# Fitting a minibinder to the helices and strand edge of a bacterial toxin

The site on this bacterial toxin mixes oily and charged groups. Its helices carry aromatic and aliphatic side chains alongside acidic and basic ones, and a nearby strand offers backbone hydrogen bonds. A binder must cover the nonpolar surface while leaving the polar groups either a partner or access to water.

Target sequence: MYKLSNLAAKDFEGIFEYTLVNFGIRKADEYTKNLHDVLEVISPNPLIGIECTEIAVGVRRHNHSKHAIFYRYRTDDIFVIRILHQQMEPLKHFYFE

Starting minibinder, 63 residues: QEEAIRELEKASLKFIDIIRKVLNRDEKKKAVKIVIFFFERVDGPSKAVHRVLRKARRILAAL

Predicted starting complex, target first:
């Protein structure tokens, strides 16, 4: 099971909107399904992401397509902090809720 | 921070409006279901997240 931060939900919304406007509903649906599937893979295997201590202790990164998923694992779930495009510099765009 | 919240609210309303205007009935249903699915997984949802969920659910109910 995974949970989203408020900022991760906004990250998702932006990605969904961009994909919908530029590539249509079929591509947006496909991206969404793939994103969900990746998060469901990470949930039982939270150590699969690379540690990103340069951002903060306990933060891990998993790359998916053109985006990086930043998360922490918690007792019963993973907590998705941000979903950022891989060309973005994380420290410039990463801030904690 | 108030300006950032206002800008985020504007973006969310524009996003919902794009769904309403661009997509046909079946596509609209699919899009709002996707939004609801992900936004329901927000831990500690903000007022902006609640507004998106409320609007998406209203659109879905009308379809």
């Amino acid at each position: 099971m995974y949970k989203l931060s408020n900022l991760a939900a906004k990250d998702f919304e932006g990605i969904f909107e961009y994909t919908l406007v530029n590539f249509g509903i079929r591509k947006a649906d496909e991206y969404t399904k793939n994103l969900h599937d990746v998060l469901e893979v990470i949930s039982p295997n939270p150590l699969i992401g690379i540690e990103c201590t340069e951002i903060a202790v306990g933060v891990r990164r998993h790359n998916h397509s053109k985006h990086a998923i930043f998360y922490r694992y918690r007792t019963d779930d993973i907590f998705v902090i941000r979903i950022l495009h891989q060309q973005m510099e994380p420290l410039k765009h990463f801030y904690f809720e | 921070q108030e300006e950032a919240i206002r800008e985020l609210e504007k973006a969310s309303l524009k996003f919902i409006d794009i769904i309403r205007k661009v997509l046909n009935r079946d596509e609209k249903k699919k899009a709002v279901k996707i939004v609801i699915f992900f936004f329901e997984r927000v831990d500690g949802p903000s007022k902006a997240v609640h507004r998106v969920l409320r609007k998406a659910r209203r659109i879905l109910a009308a379809l």

All structures and binding effects described here are computed, not measured. Each variant is compared with the template, meaning the best design so far, and every replacement is in the binder.

## 1. F15→Y

F15→Y is predicted to weaken binding greatly. In the binder's first helix, either ring lies against target E13, F16 and E17. The unchanged contacts do not explain the loss, though the added hydroxyl may be costly to accommodate.

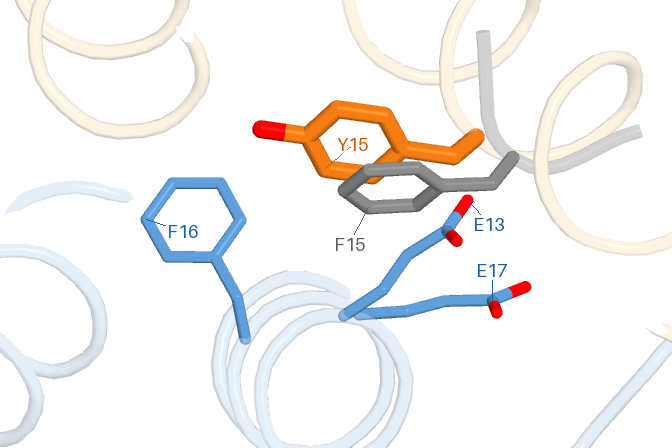
F15→Y beside target E13, F16 and E17, with the old side chain gray, the new one orange and target residues blue. Here and below, any dashes link polar atoms that lie close in one sampled model; the description keeps to bonds found in a majority of the models.

## 2. K30→H

The K30→H variant is expected to be a weaker binder. Lysine reaches from the second helix to form a salt bridge with target D29. Histidine, shorter and mostly neutral, only grazes that aspartate, so the missing charge pair is a likely cause.

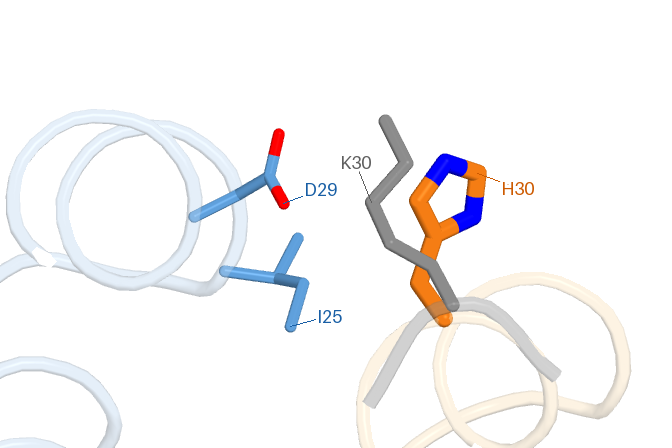
K30→H with target I25 and D29.

## 3. S46→T

S46→T leaves predicted binding about the same. This loop position keeps its backbone hydrogen bond to target N6, while a side-chain hydrogen bond gives way to packing. The starting design remains the template.

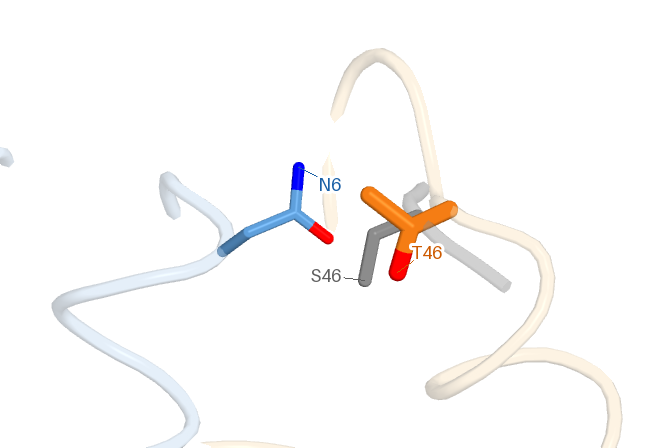
S46→T next to target N6.

## 4. F39→L

F39→L brings a predicted gain and is carried forward. The phenylalanine, in the second helix, rests on target A9, F12 and E13, whereas leucine makes no lasting target contact. Binder A4, E7 and L8 now meet target L7, K10 and A9 respectively, although binder F38 loses some packing. Removing the ring may let the first helix settle closer.

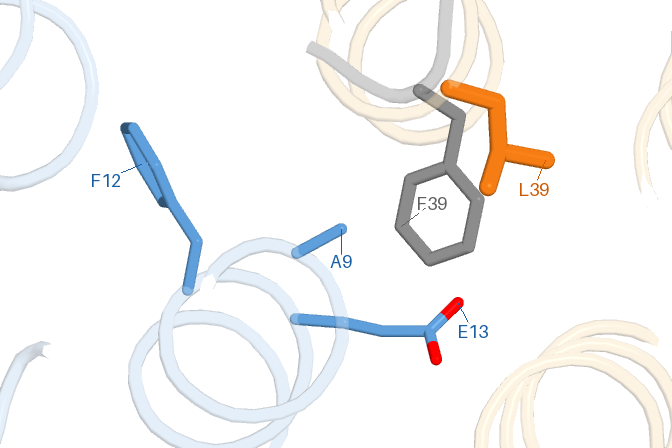
F39→L with target A9, F12 and E13.

## 5. E7→Y/D43→W

Together, E7→Y/D43→W are predicted to weaken binding. In the first helix, tyrosine still touches target K10 but cannot keep the salt bridge. In the loop, tryptophan preserves the backbone hydrogen bond to target L4 but trades a salt bridge with target R74 for packing. Either lost charge pair could be responsible.

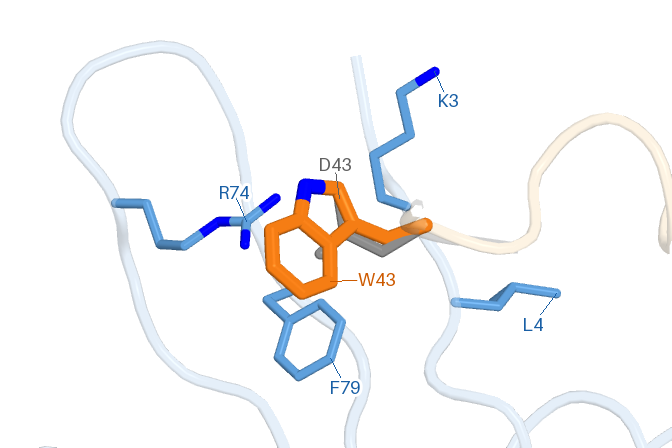
D43→W among target K3, L4, R74 and F79.

## 6. F15→W

F15→W gives a predicted loss. Tryptophan stays against target F16, E17 and L20 but gives up target E13. Taken with the tyrosine result, this suggests that the position poorly tolerates side chains larger than phenylalanine.

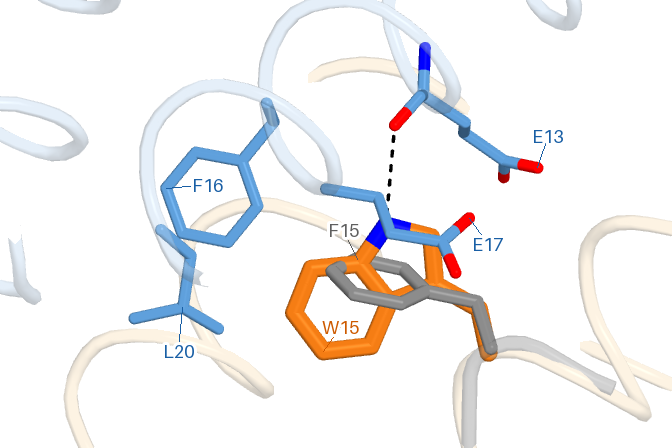
F15→W with target E13, F16, E17 and L20.

## 7. F15→L

With F15→L, the design is expected to be a much stronger binder, and it becomes the template. Leucine keeps target E13, F16 and E17 as neighbors but no longer reaches L20. Target E17 also gains a salt bridge from binder K14 and packing from binder I18. A compact aliphatic group probably fits this helix face better than any of the three rings.

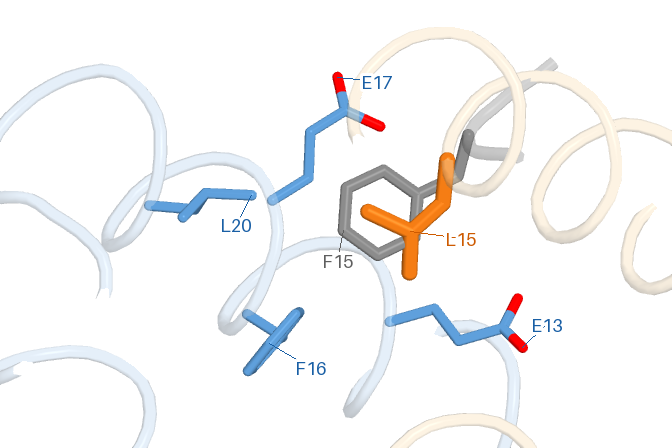
F15→L with target E13, F16, E17 and L20.

## 8. A4→F

A4→F makes no appreciable difference to predicted binding. Alanine, early in the first helix, already touches target L7 and E97, and the ring adds target Y95. More contact does not always pay, and the template keeps alanine.

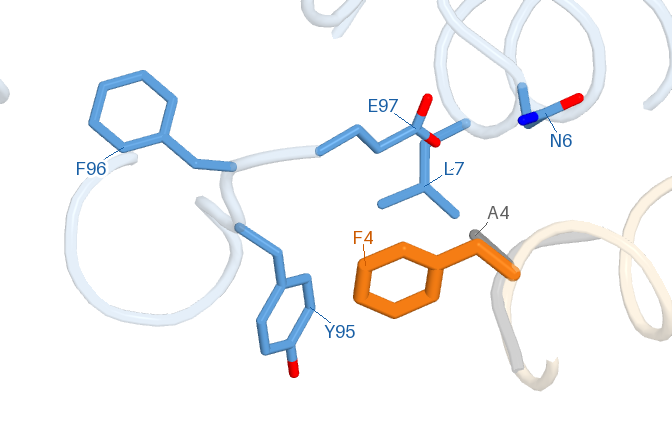
A4→F near target N6, L7, Y95, F96 and E97.

## 9. S12→R

A large predicted loss follows S12→R. The small serine in the first helix hydrogen-bonds to target E13. Arginine forms a salt bridge there and hydrogen-bonds to target N6, but binder A4 and E7 lose their hold on target L7 and K10. Its bulk may unseat the helix, outweighing the attractive charge.

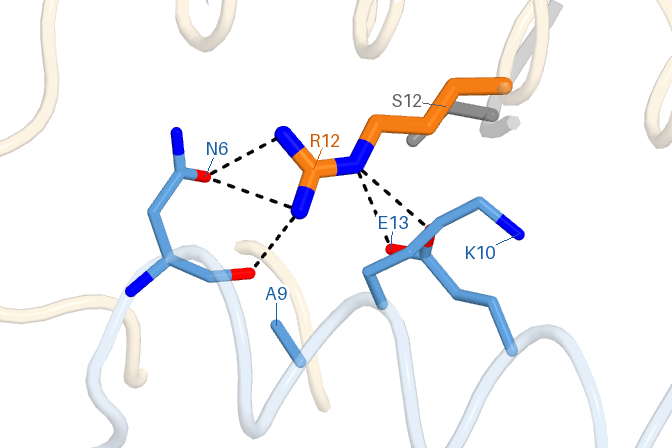
S12→R among target N6, A9, K10 and E13.

## 10. S12→K/I19→K

The S12→K/I19→K variant is expected to be a far weaker binder. Serine's hydrogen bonds to target E13 vanish, as does isoleucine's light touch on target L20, and neither first-helix lysine finds a stable partner. The binder shifts on the target, losing contacts from its own A4, E7 and L8. This fits a need for a small residue at position 12, though lysine at 19 may also contribute.

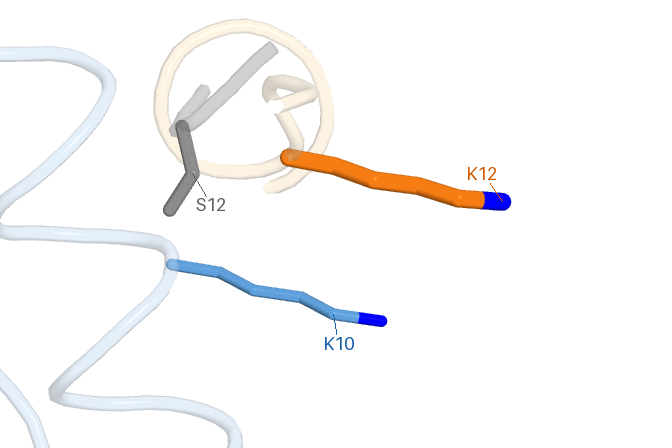
S12→K near target K10, with the old binder overlaid on the new pose.

## 11. K14→E

Predicted binding is essentially unchanged by K14→E. Reversing this charge in the first helix removes the salt bridge to target E17 and leaves glutamate with no persistent target contact. That bridge apparently contributes little, and the template stays as it is.

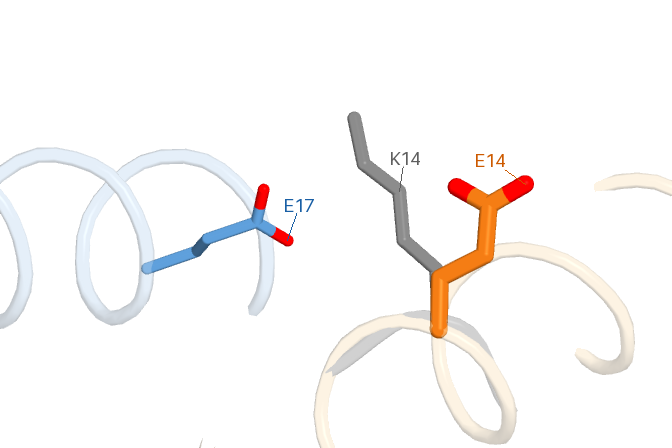
K14→E beside target E17.

## 12. I18→R

I18→R is predicted to be neutral and is not kept. Isoleucine, late in the first helix, lies against target E17. Arginine forms a salt bridge with that glutamate and touches target V21, but binder K14 loses its own bridge. One charge pair may simply substitute for another.

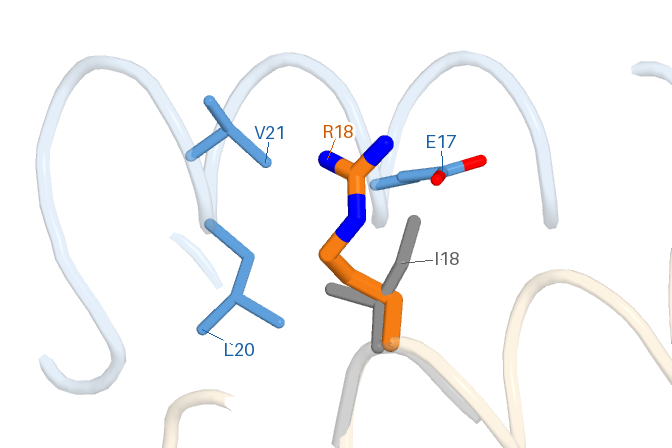
I18→R with target E17, L20 and V21.

## 13. I19→L/V35→A

I19→L/V35→A is predicted to weaken binding sharply. Position 19 brushes target L20 before the change, and F16 as well afterward. In the second helix, alanine loses valine's faint contact with target E13, and elsewhere binder K14 stops packing against target E17. Such small differences hardly explain the result. Packing between the binder's own helices may suffer, but neither replacement is tested alone.

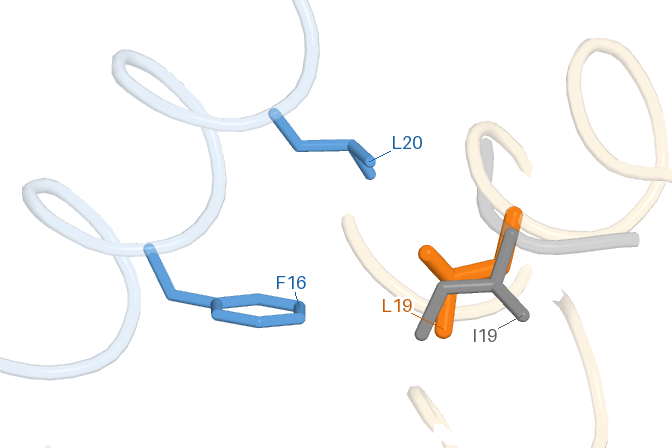
I19→L near target F16 and L20.

## 14. I18→Y/F38→I

I18→Y/F38→I is predicted to strengthen binding, and both replacements enter the template. Position 18 moves from target E17 to the nonpolar L20 and V21, while binder K14 loses its salt bridge. In the second helix, position 38 keeps target F12 but exchanges target L4, T32 and L35 for A9 and E13, covering the patch that binder F39 once occupied. Either side chain may improve the nonpolar fit, and their effects cannot be separated.

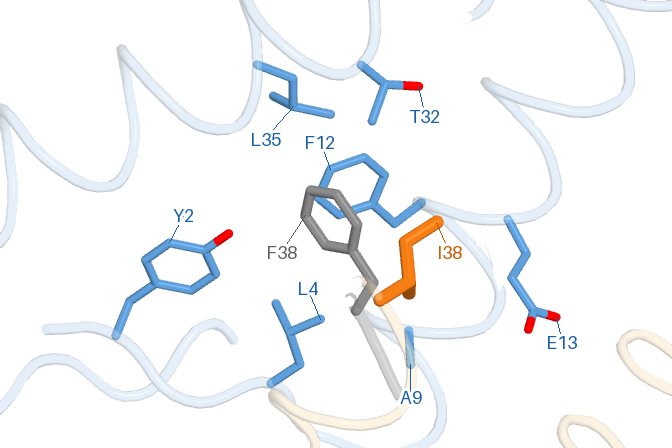
F38→I among target Y2, L4, A9, F12, E13, T32 and L35.

## 15. F37→L

F37→L yields neither a predicted gain nor a loss, so phenylalanine stays. Both side chains reach from the second helix to target H36, suggesting that a ring is optional. Binder R41 gains polar contacts with target Y2 and E40, while binder K30 stops packing against target D29.

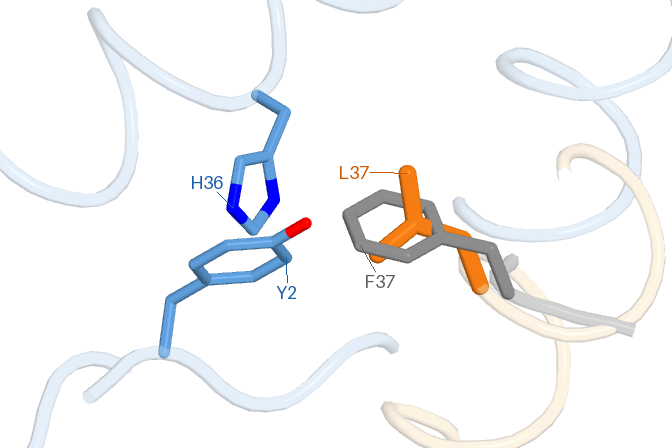
F37→L beside target Y2 and H36.

## 16. V42→F

The V42→F variant is expected to bind about as well as the template and is set aside. The loop valine only skims target L4, N6 and A9, whereas the ring sits against target S5 and N6. Contacts lost at binder Q1, A4 and E7 may offset this.

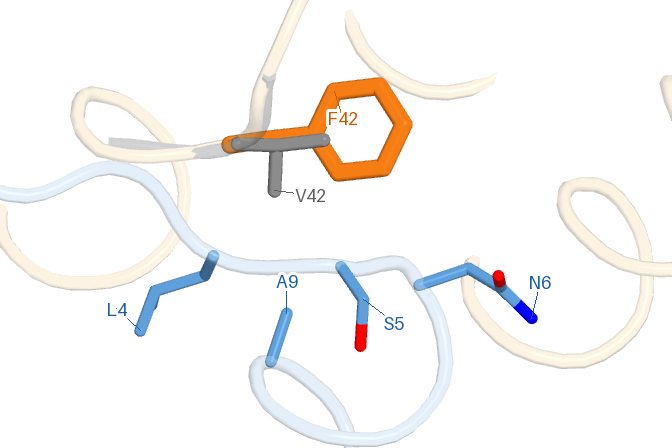
V42→F with target L4, S5, N6 and A9.

## 17. E7→Q/E27→H

With E7→Q/E27→H, predicted binding holds level and the template is unchanged. Glutamine replaces the salt bridge to target K10 with a hydrogen bond. In the second helix, histidine leans on target I25 as glutamate does. Neither negative charge appears essential when these contacts survive.

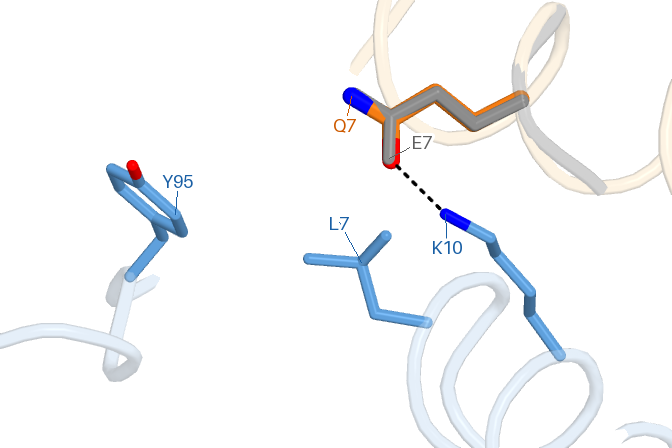
E7→Q near target L7, K10 and Y95.

## What this target wants from a binder

The best design is variant 14, which carries F15→L/I18→Y/F38→I/F39→L. Its interface is modelled with confidence, and it is expected to be a much stronger binder than the starting design.

Final sequence: QEEAIRELEKASLKLIDYIRKVLNRDEKKKAVKIVIFILERVDGPSKAVHRVLRKARRILAAL

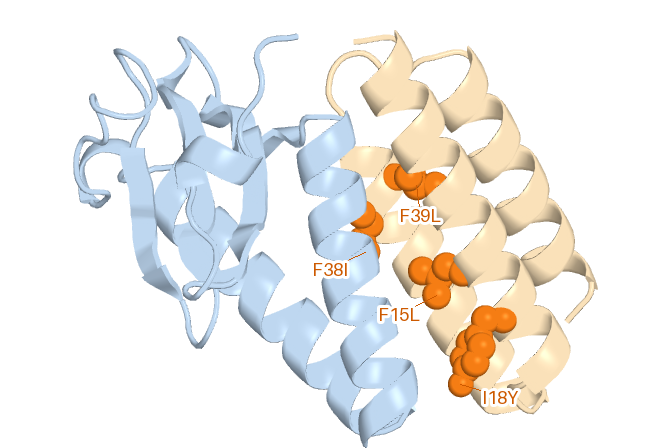
The final complex, with the target pale blue, the binder pale orange and side chains that differ from the start as orange spheres.

The predictions favor moderately sized aliphatic side chains around target F12, E13 and F16. Leucine at binder position 15 has the clearest support, and leucine is also preferred to phenylalanine at 39, even without a lasting target contact. Binder Y18 and I38 are favored as a pair, with tyrosine covering target L20 and V21 and isoleucine covering target A9, F12 and E13.

Among polar contacts, the models favor a small hydrogen-bonding residue at binder position 12 facing target E13, and lysine at 30 near target D29. The best design also keeps binder R41 and D43 bonded to the backbone of target L4, with D43 paired to target R74. Binder positions 4, 14, 37, 42 and 46 tolerate the replacements tried without a predicted gain.

The predictions argue against aromatic rings at binder position 15 and long basic side chains at 12. They also disfavor swapping the acids at 7 and 43 together for aromatics, and combining leucine at 19 with alanine at 35.